The binder covers a long, mostly helical face of the DUF1484 domain-containing protein from Ralstonia, a surface rich in leucine and dotted with polar and charged side chains. It is a minibinder of 63 residues, with two helices joined by a loop. All structures and outcomes described here are model predictions, and none comes from an experiment.

Target sequence: MREQTQSPQMLAFARQHQLIAQLAAQAGRIGKRAKPPVAATVRQLDTVSEQIHAMTEDTCARLLNVSTGLIGILQLLEVWSDRAWECRCLHCLLAPLKLELDGALNDVQGML

Starting binder sequence: SEKLDRRLARLRSRIIDLTEELIDVLEEGGPDDIKKIKKILRELKDTSEDFIETIREIMAEMS

Predicted starting complex, target first:
Amino acid sequence: MREQTQSPQMLAFARQHQLIAQLAAQAGRIGKRAKPPVAATVRQLDTVSEQIHAMTEDTCARLLNVSTGLIGILQLLEVWSDRAWECRCLHCLLAPLKLELDGALNDVQGML
Amino acid sequence: SEKLDRRLARLRSRIIDLTEELIDVLEEGGPDDIKKIKKILRELKDTSEDFIETIREIMAEMS
Repeated sequence: MREQTQSPQMLAFARQHQLIAQLAAQAGRIGKRAKPPVAATVRQLDTVSEQIHAMTEDTCARLLNVSTGLIGILQLLEVWSDRAWECRCLHCLLAPLKLELDGALNDVQGML
Repeated sequence: SEKLDRRLARLRSRIIDLTEELIDVLEEGGPDDIKKIKKILRELKDTSEDFIETIREIMAEMS
């Protein structure tokens, strides 16, 4: 059974959209009582933006680990090209990379 | 930008397709499959690196 779990990146994007909507509503009430509520909304947007950047960099690091692992497996296959490789051994080497890849792609899905 | 978002979505779909193809090849287990496996792994590496670059371009636009 495939579990659907909201990623921290998806939650951060949802919060960003909510804060943008709040800012737009405040802008529609121009010149009334702007400064403290607008400043608080800007501070919240800044915090959410930093969360998004940190989570996105974590996703990039996971994808770099996948790329590095793929390079290593490709090099192993090149060096030992005369060995008979069991599919089970390749499954074991590739399974952790697939898990990292699936996780990173799922985390990014909310950014689109 | 919408252009980068669409590129990211295409790259994500390509990675999923390549991963599914790899699993199919590994489960079939034929003796000539190593060449096909190497090709898929190279494409996965290249596509993953393009995905990372596209993410970094999106982040640069956000700063």

The first candidate, Gly29→Asn/Lys45→Phe, alters the binder's loop and second helix. The starting design has no reliable placement on the target, so neither old residue has assignable contacts. The pair is flagged as probably binding more loosely in the model. The placement remains uncertain and offers no explanation, and the starting design stays the current lead.

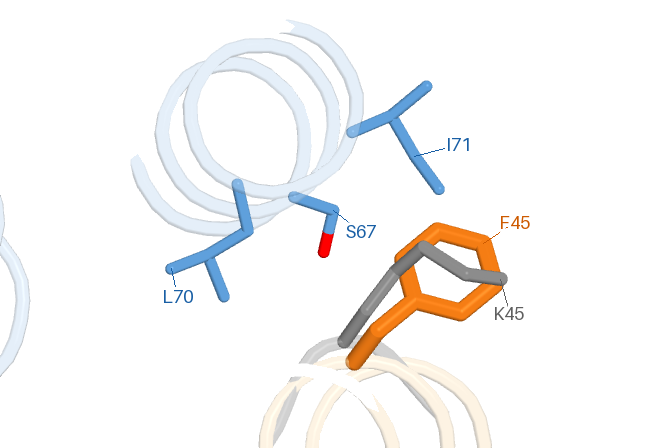
Lys45→Phe near target Ser67, Leu70 and Ile71, with the old side chain gray, the new one orange and target residues blue. In every panel, a dashed line is a polar contact in that particular model; some don't hold up in repeat predictions, and the text doesn't count them.

Ser48→Ile replaces a small polar residue in the second helix, again without assignable contacts. The change seems to help predicted binding greatly. The binder now adopts a well-defined position, with Ile48 against target Leu63 and Leu101, suggesting that a branched hydrocarbon anchors it where a hydroxyl could not. This candidate becomes the current lead.

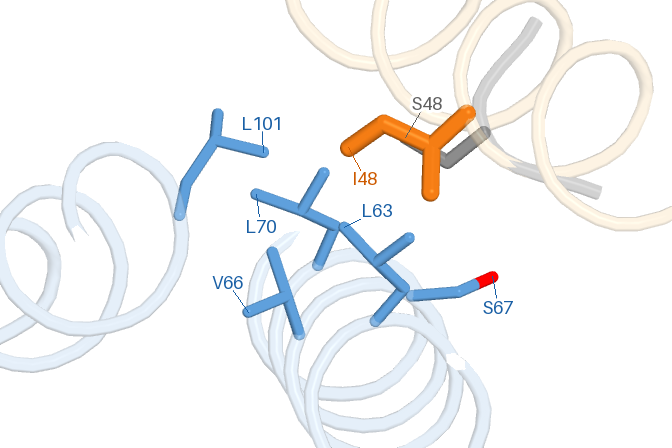
Ser48→Ile among target Leu63, Val66, Leu70 and Leu101.

Ile48→Glu/Ile52→Met alters that same residue and the binder isoleucine one turn along, which rests on target Leu63 and Leu64. If both are introduced, binding is expected to weaken. Glu48 meets target Leu63 and Val66 but loses Leu101, while Met52 adds target Cys60. The binder also gains contacts with target Met111, and its Thr19 leaves target Lys98. Burying a carboxylate among leucines is the likeliest cost, although the two changes are not separated.

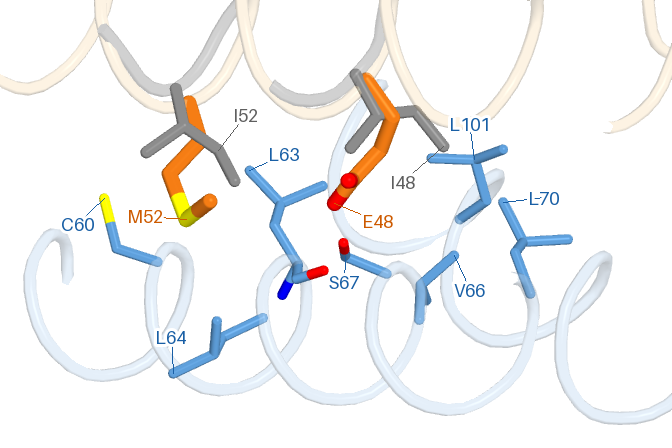
Ile48→Glu/Ile52→Met beside target Cys60, Leu63, Leu64, Val66 and Leu101.

Arg42→Lys shortens a second-helix side chain that lies against target Leu74. Its predicted binding is probably indistinguishable from that of the current lead. Lysine keeps both the contact and the positive charge, which may be all this site needs. The change is not kept.

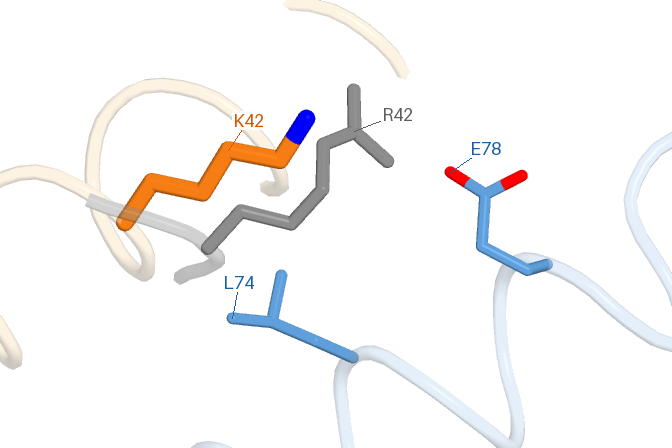
Arg42→Lys beside target Leu74 and Glu78.

Asp5→Leu/Arg12→Met falls in the first helix, where Asp5 has no lasting partner and Arg12 grazes target Leu105, Asn106 and Gln109. The pair seems to hurt modelled binding. Leu5 reaches target Leu11 and Met12 reaches target Val108. These nonpolar contacts do not explain the decline, though arginine may suit the neighbouring amides better than methionine does.

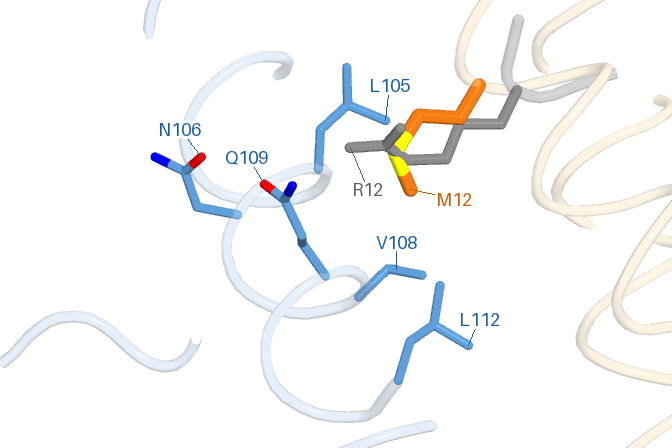
Arg12→Met with target Leu105, Asn106, Val108 and Gln109.

Leu44→Tyr puts an aromatic ring where the binder's second helix meets target Leu70. With this change, binding is predicted to weaken. Tyr44 touches both Leu70 and Leu101 of the target, but a large, rigid ring plausibly fits between them less comfortably than leucine.

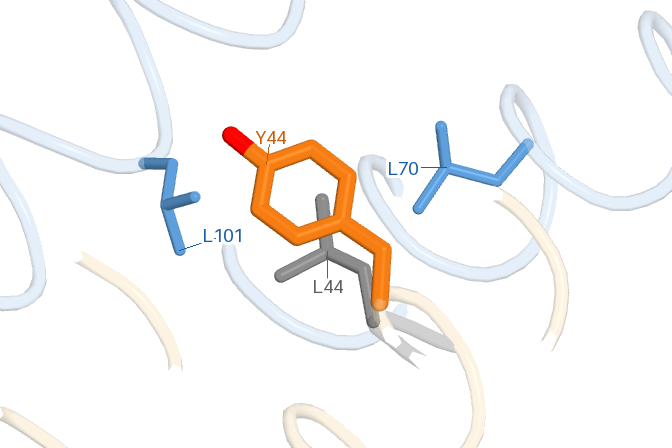
Leu44→Tyr beside target Leu70 and Leu101.

In Lys38→Arg/Ile58→Leu, the old lysine lies along target Leu74 and Leu77, while the isoleucine has no consistent contact. The model marks the pair as probably equivalent to the current lead. Arg38 retains only Leu77, binder Arg42 also loses Leu74, and Leu58 brushes target Met111. Both changes preserve side-chain character, which may explain the even result, and neither is carried forward.

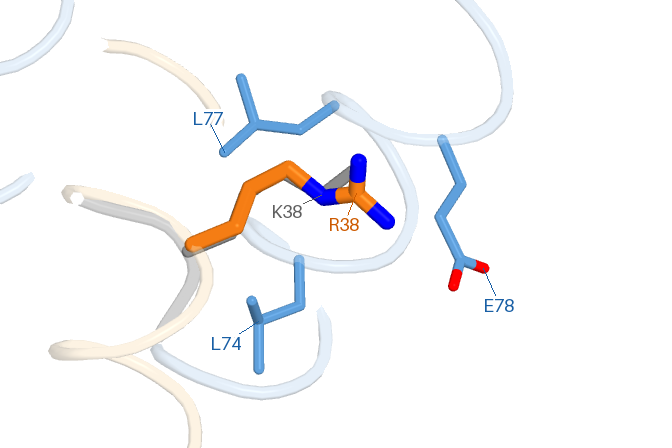
Lys38→Arg with target Leu74, Leu77 and Glu78.

Arg12→Met/Gly29→Val replaces the arginine that skims target Leu105, Asn106 and Gln109, along with the loop glycine that just reaches target Cys87. The combination appears to hurt predicted binding severely. Met12 settles on target Leu105 and Val108, while Val29 finds no stable partner. Glycine allows backbone angles that valine resists, so loop strain is plausible, but losing the arginine may contribute.

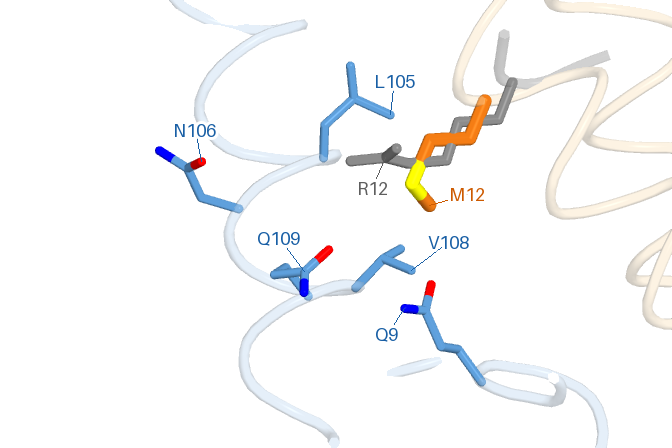
Arg12→Met near target Gln9, Leu105, Val108 and Gln109.

Asp5→Leu/Met59→Gln alters the unengaged aspartate and a second-helix methionine resting on target Thr56. If both are made, computed binding stays about the same. Leu5 meets target Met111, and Gln59 hydrogen-bonds to target Thr56 and Glu57. Binder Ala9 and Arg12 gain packing against target Leu112 and Leu105, respectively. The hydrogen bonds may only repay the cost of removing water from the amide, or the two changes may offset each other. The current lead stands.

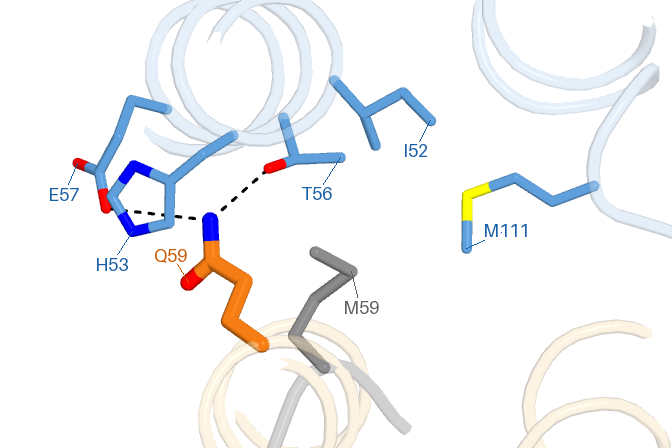
Met59→Gln with target Ile52, His53, Thr56, Glu57 and Met111.

Thr19→Asp/Ile48→Met involves both helices, with Thr19 touching target Lys98 and Ile48 touching target Leu63 and Leu101. The prediction flags it as probably much looser than the current lead. Asp19 forms a salt bridge with Lys98 but sits near the like charge of target Asp102. Met48 keeps both leucines and adds target Val66, while binder Lys45 loses target Leu70 and binder Glu49 loses its hydrogen bond to target Ser67. Charge repulsion, a more flexible anchor or both could be responsible.

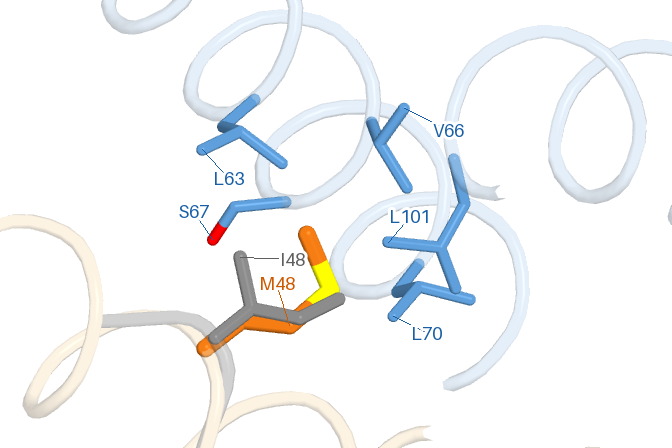
Ile48→Met among target Leu63, Val66, Ser67, Leu70 and Leu101.

Gly29→Leu alters only the loop residue that brushes target Cys87. The change seems to hurt badly in the model. The binder can no longer be placed with confidence, which supports the inference that the loop needs glycine to hold the two helices in their binding arrangement.

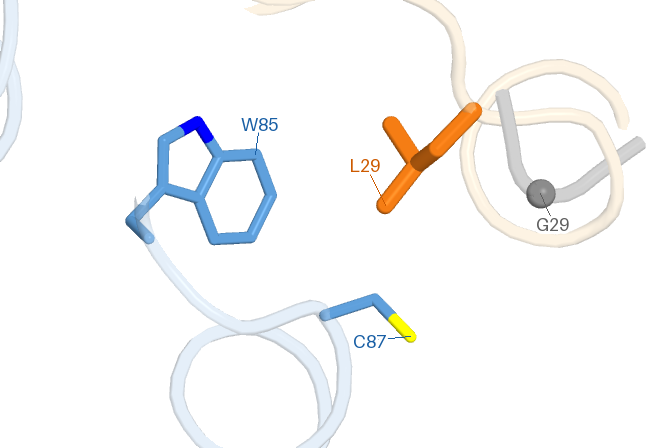
Gly29→Leu near target Trp85 and Cys87.

Gly29→Phe/Met62→Val replaces the same glycine and a methionine near the binder's end that contacts target Phe13. If these are introduced, binding is predicted to weaken. Phe29 spreads across target Trp85, Glu86, Cys87 and Leu90, while Val62 holds no contact. The ring's packing may fail to repay a distorted loop, although the lost methionine contact could also matter.

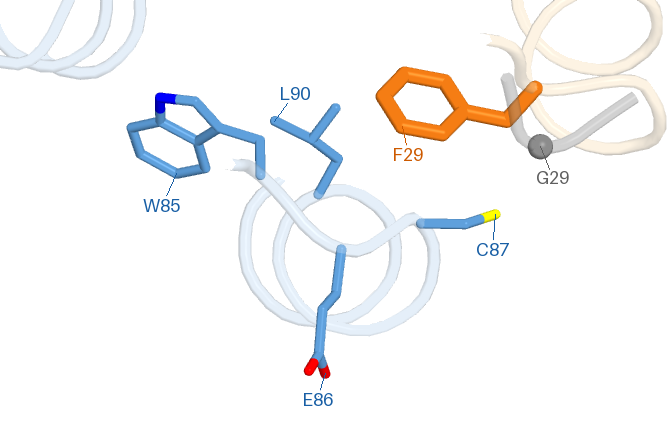
Gly29→Phe with target Trp85, Glu86, Cys87 and Leu90.

Thr19→Phe enlarges the first-helix residue beside target Lys98. It registers as probably no different from the current lead in predicted affinity. The ring contacts target Leu94, Lys98 and Leu101, and binder Arg12 gains packing on target Leu105 and a hydrogen bond to Asn106. However, binder Ile23 and Lys45 lose target Lys98 and Leu70, respectively. Gains and losses may cancel, and threonine stays.

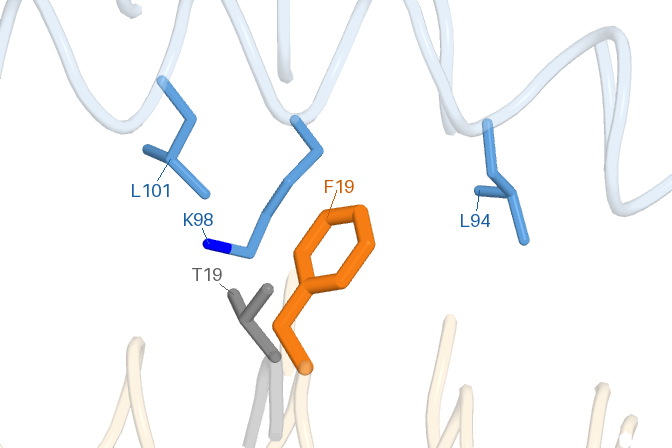
Thr19→Phe beside target Leu94, Lys98 and Leu101.

Glu27→Ser/Leu44→Phe replaces a first-helix glutamate without a regular partner and the leucine on target Leu70. The pair seems to hurt computed binding greatly. Ser27 remains unengaged, while Phe44 meets target Leu70 and Leu101, as tyrosine did. Poor results with both rings point to bulk or shape, though serine may also destabilize the end of its helix.

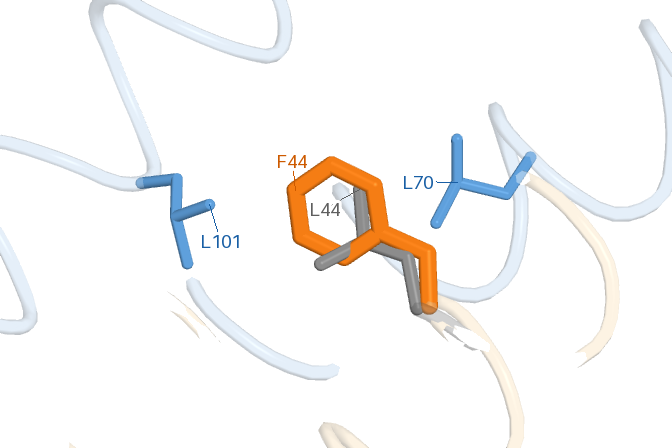
Leu44→Phe beside target Leu70 and Leu101.

Asp5→Leu/Asp33→Ala removes an aspartate from each binder helix, neither in sustained contact with the target. If both are replaced, binding is expected to improve. Leu5 lightly touches target Met111 and Leu112, and Ala33 grazes target Cys87. Binder Leu8, Ala9 and Arg12 gain packing on target Met111, Leu112 and Leu105, respectively, while binder Lys45 leaves target Leu70. The first helix may sit more snugly, and both new residues generally favor helices more than aspartate does. Neither change is tested alone, so both are carried into the current lead without separate credit.

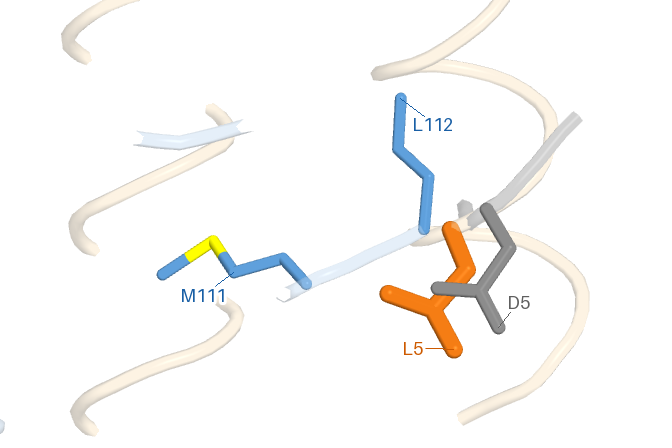
Asp5→Leu near target Met111 and Leu112.

Ile55→Phe enlarges a second-helix residue lying against target Cys60. The model flags it as probably level with the current lead. Phe55 reaches target Thr56, Thr59, Cys60, Val108 and Met111, while binder Leu5 settles on target Leu112 and binder Met62 on target Phe13. Binder Leu8 and Ala9, however, lose their hold on the target's last residues. The ring apparently trades one set of contacts for another, and it is not kept.

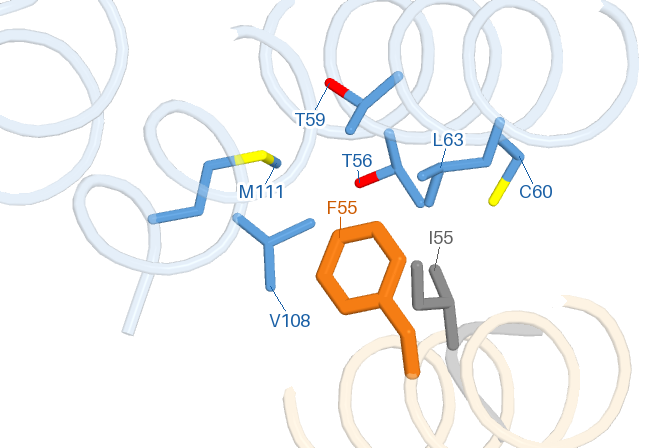
Ile55→Phe with target Thr56, Thr59, Cys60, Val108 and Met111.

Leu8→Ala/Arg56→Met trims a leucine that contacts target Met111 and Leu112 and replaces an arginine skimming target Glu57, Cys60 and Leu64. The pair seems to do little or nothing to predicted binding. Ala8 keeps Leu112, and Met56 has no lasting contact. Binder Arg12 and Phe51 take up target Leu112 as binder Ala9 releases it, suggesting that this end of the interface rearranges easily. The current lead is retained.

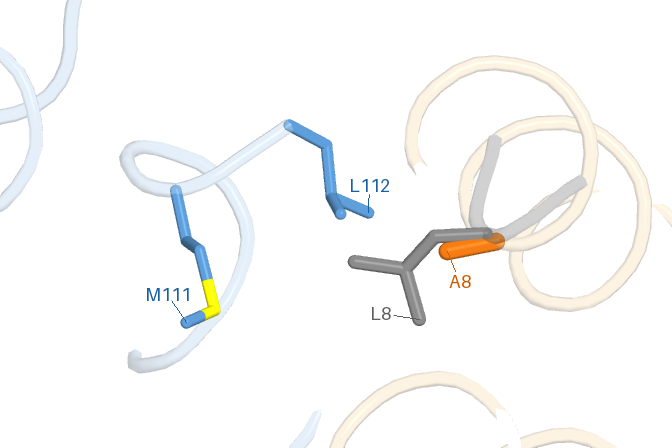
Leu8→Ala beside target Met111 and Leu112.

The best design overall is Asp5→Leu/Asp33→Ala/Ser48→Ile, which has a confidently modelled interface and is predicted to bind far better than the starting design.

Final binder sequence: SEKLLRRLARLRSRIIDLTEELIDVLEEGGPDAIKKIKKILRELKDTIEDFIETIREIMAEMS

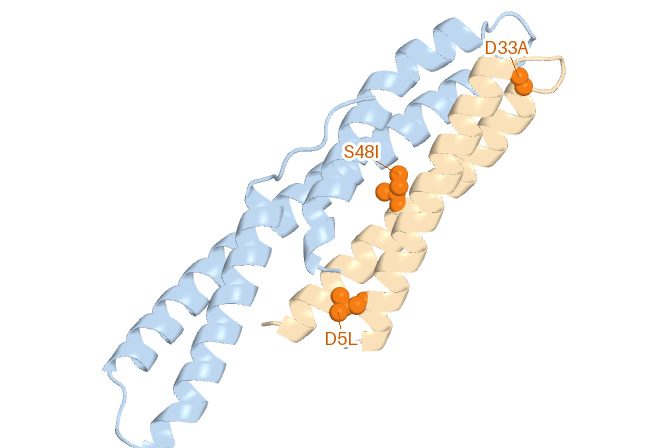
The whole final complex, with the target pale blue, the binder pale orange and the side chains of Asp5→Leu/Asp33→Ala/Ser48→Ile as orange spheres.

The predictions favor a binder that meets this target's leucines with a closely fitted, largely aliphatic core. The clearest preference is for isoleucine at binder position 48, against target Leu63 and Leu101, supported by leucine at 44, against target Leu70 and Leu101. Binder Leu41, Phe51, Ile52, Ile55 and Met59 extend this nonpolar strip along the second helix, and Ile15, Leu22, Ile23 and Leu26 add a second strip on the first, although most of these roles rest on modelled contacts alone.

Around the core, binder Lys38 and Arg42 form salt bridges with target Glu78, and either basic residue appears acceptable at each position. Binder Glu49 hydrogen-bonds to target Ser67, and binder Arg12 to the backbone of target Leu105. The predictions also favor glycine at binder position 29, and leucine at 5 together with alanine at 33.

They disfavor larger residues at binder position 29, aromatic rings at 44 and serine at 48. On the weaker evidence of paired changes, they also disfavor acidic residues at 19 or 48 and methionine at 12 or 48. Phenylalanine at 19 or 55 is tolerated without benefit, so a side chain that touches more of this target does not necessarily improve predicted binding.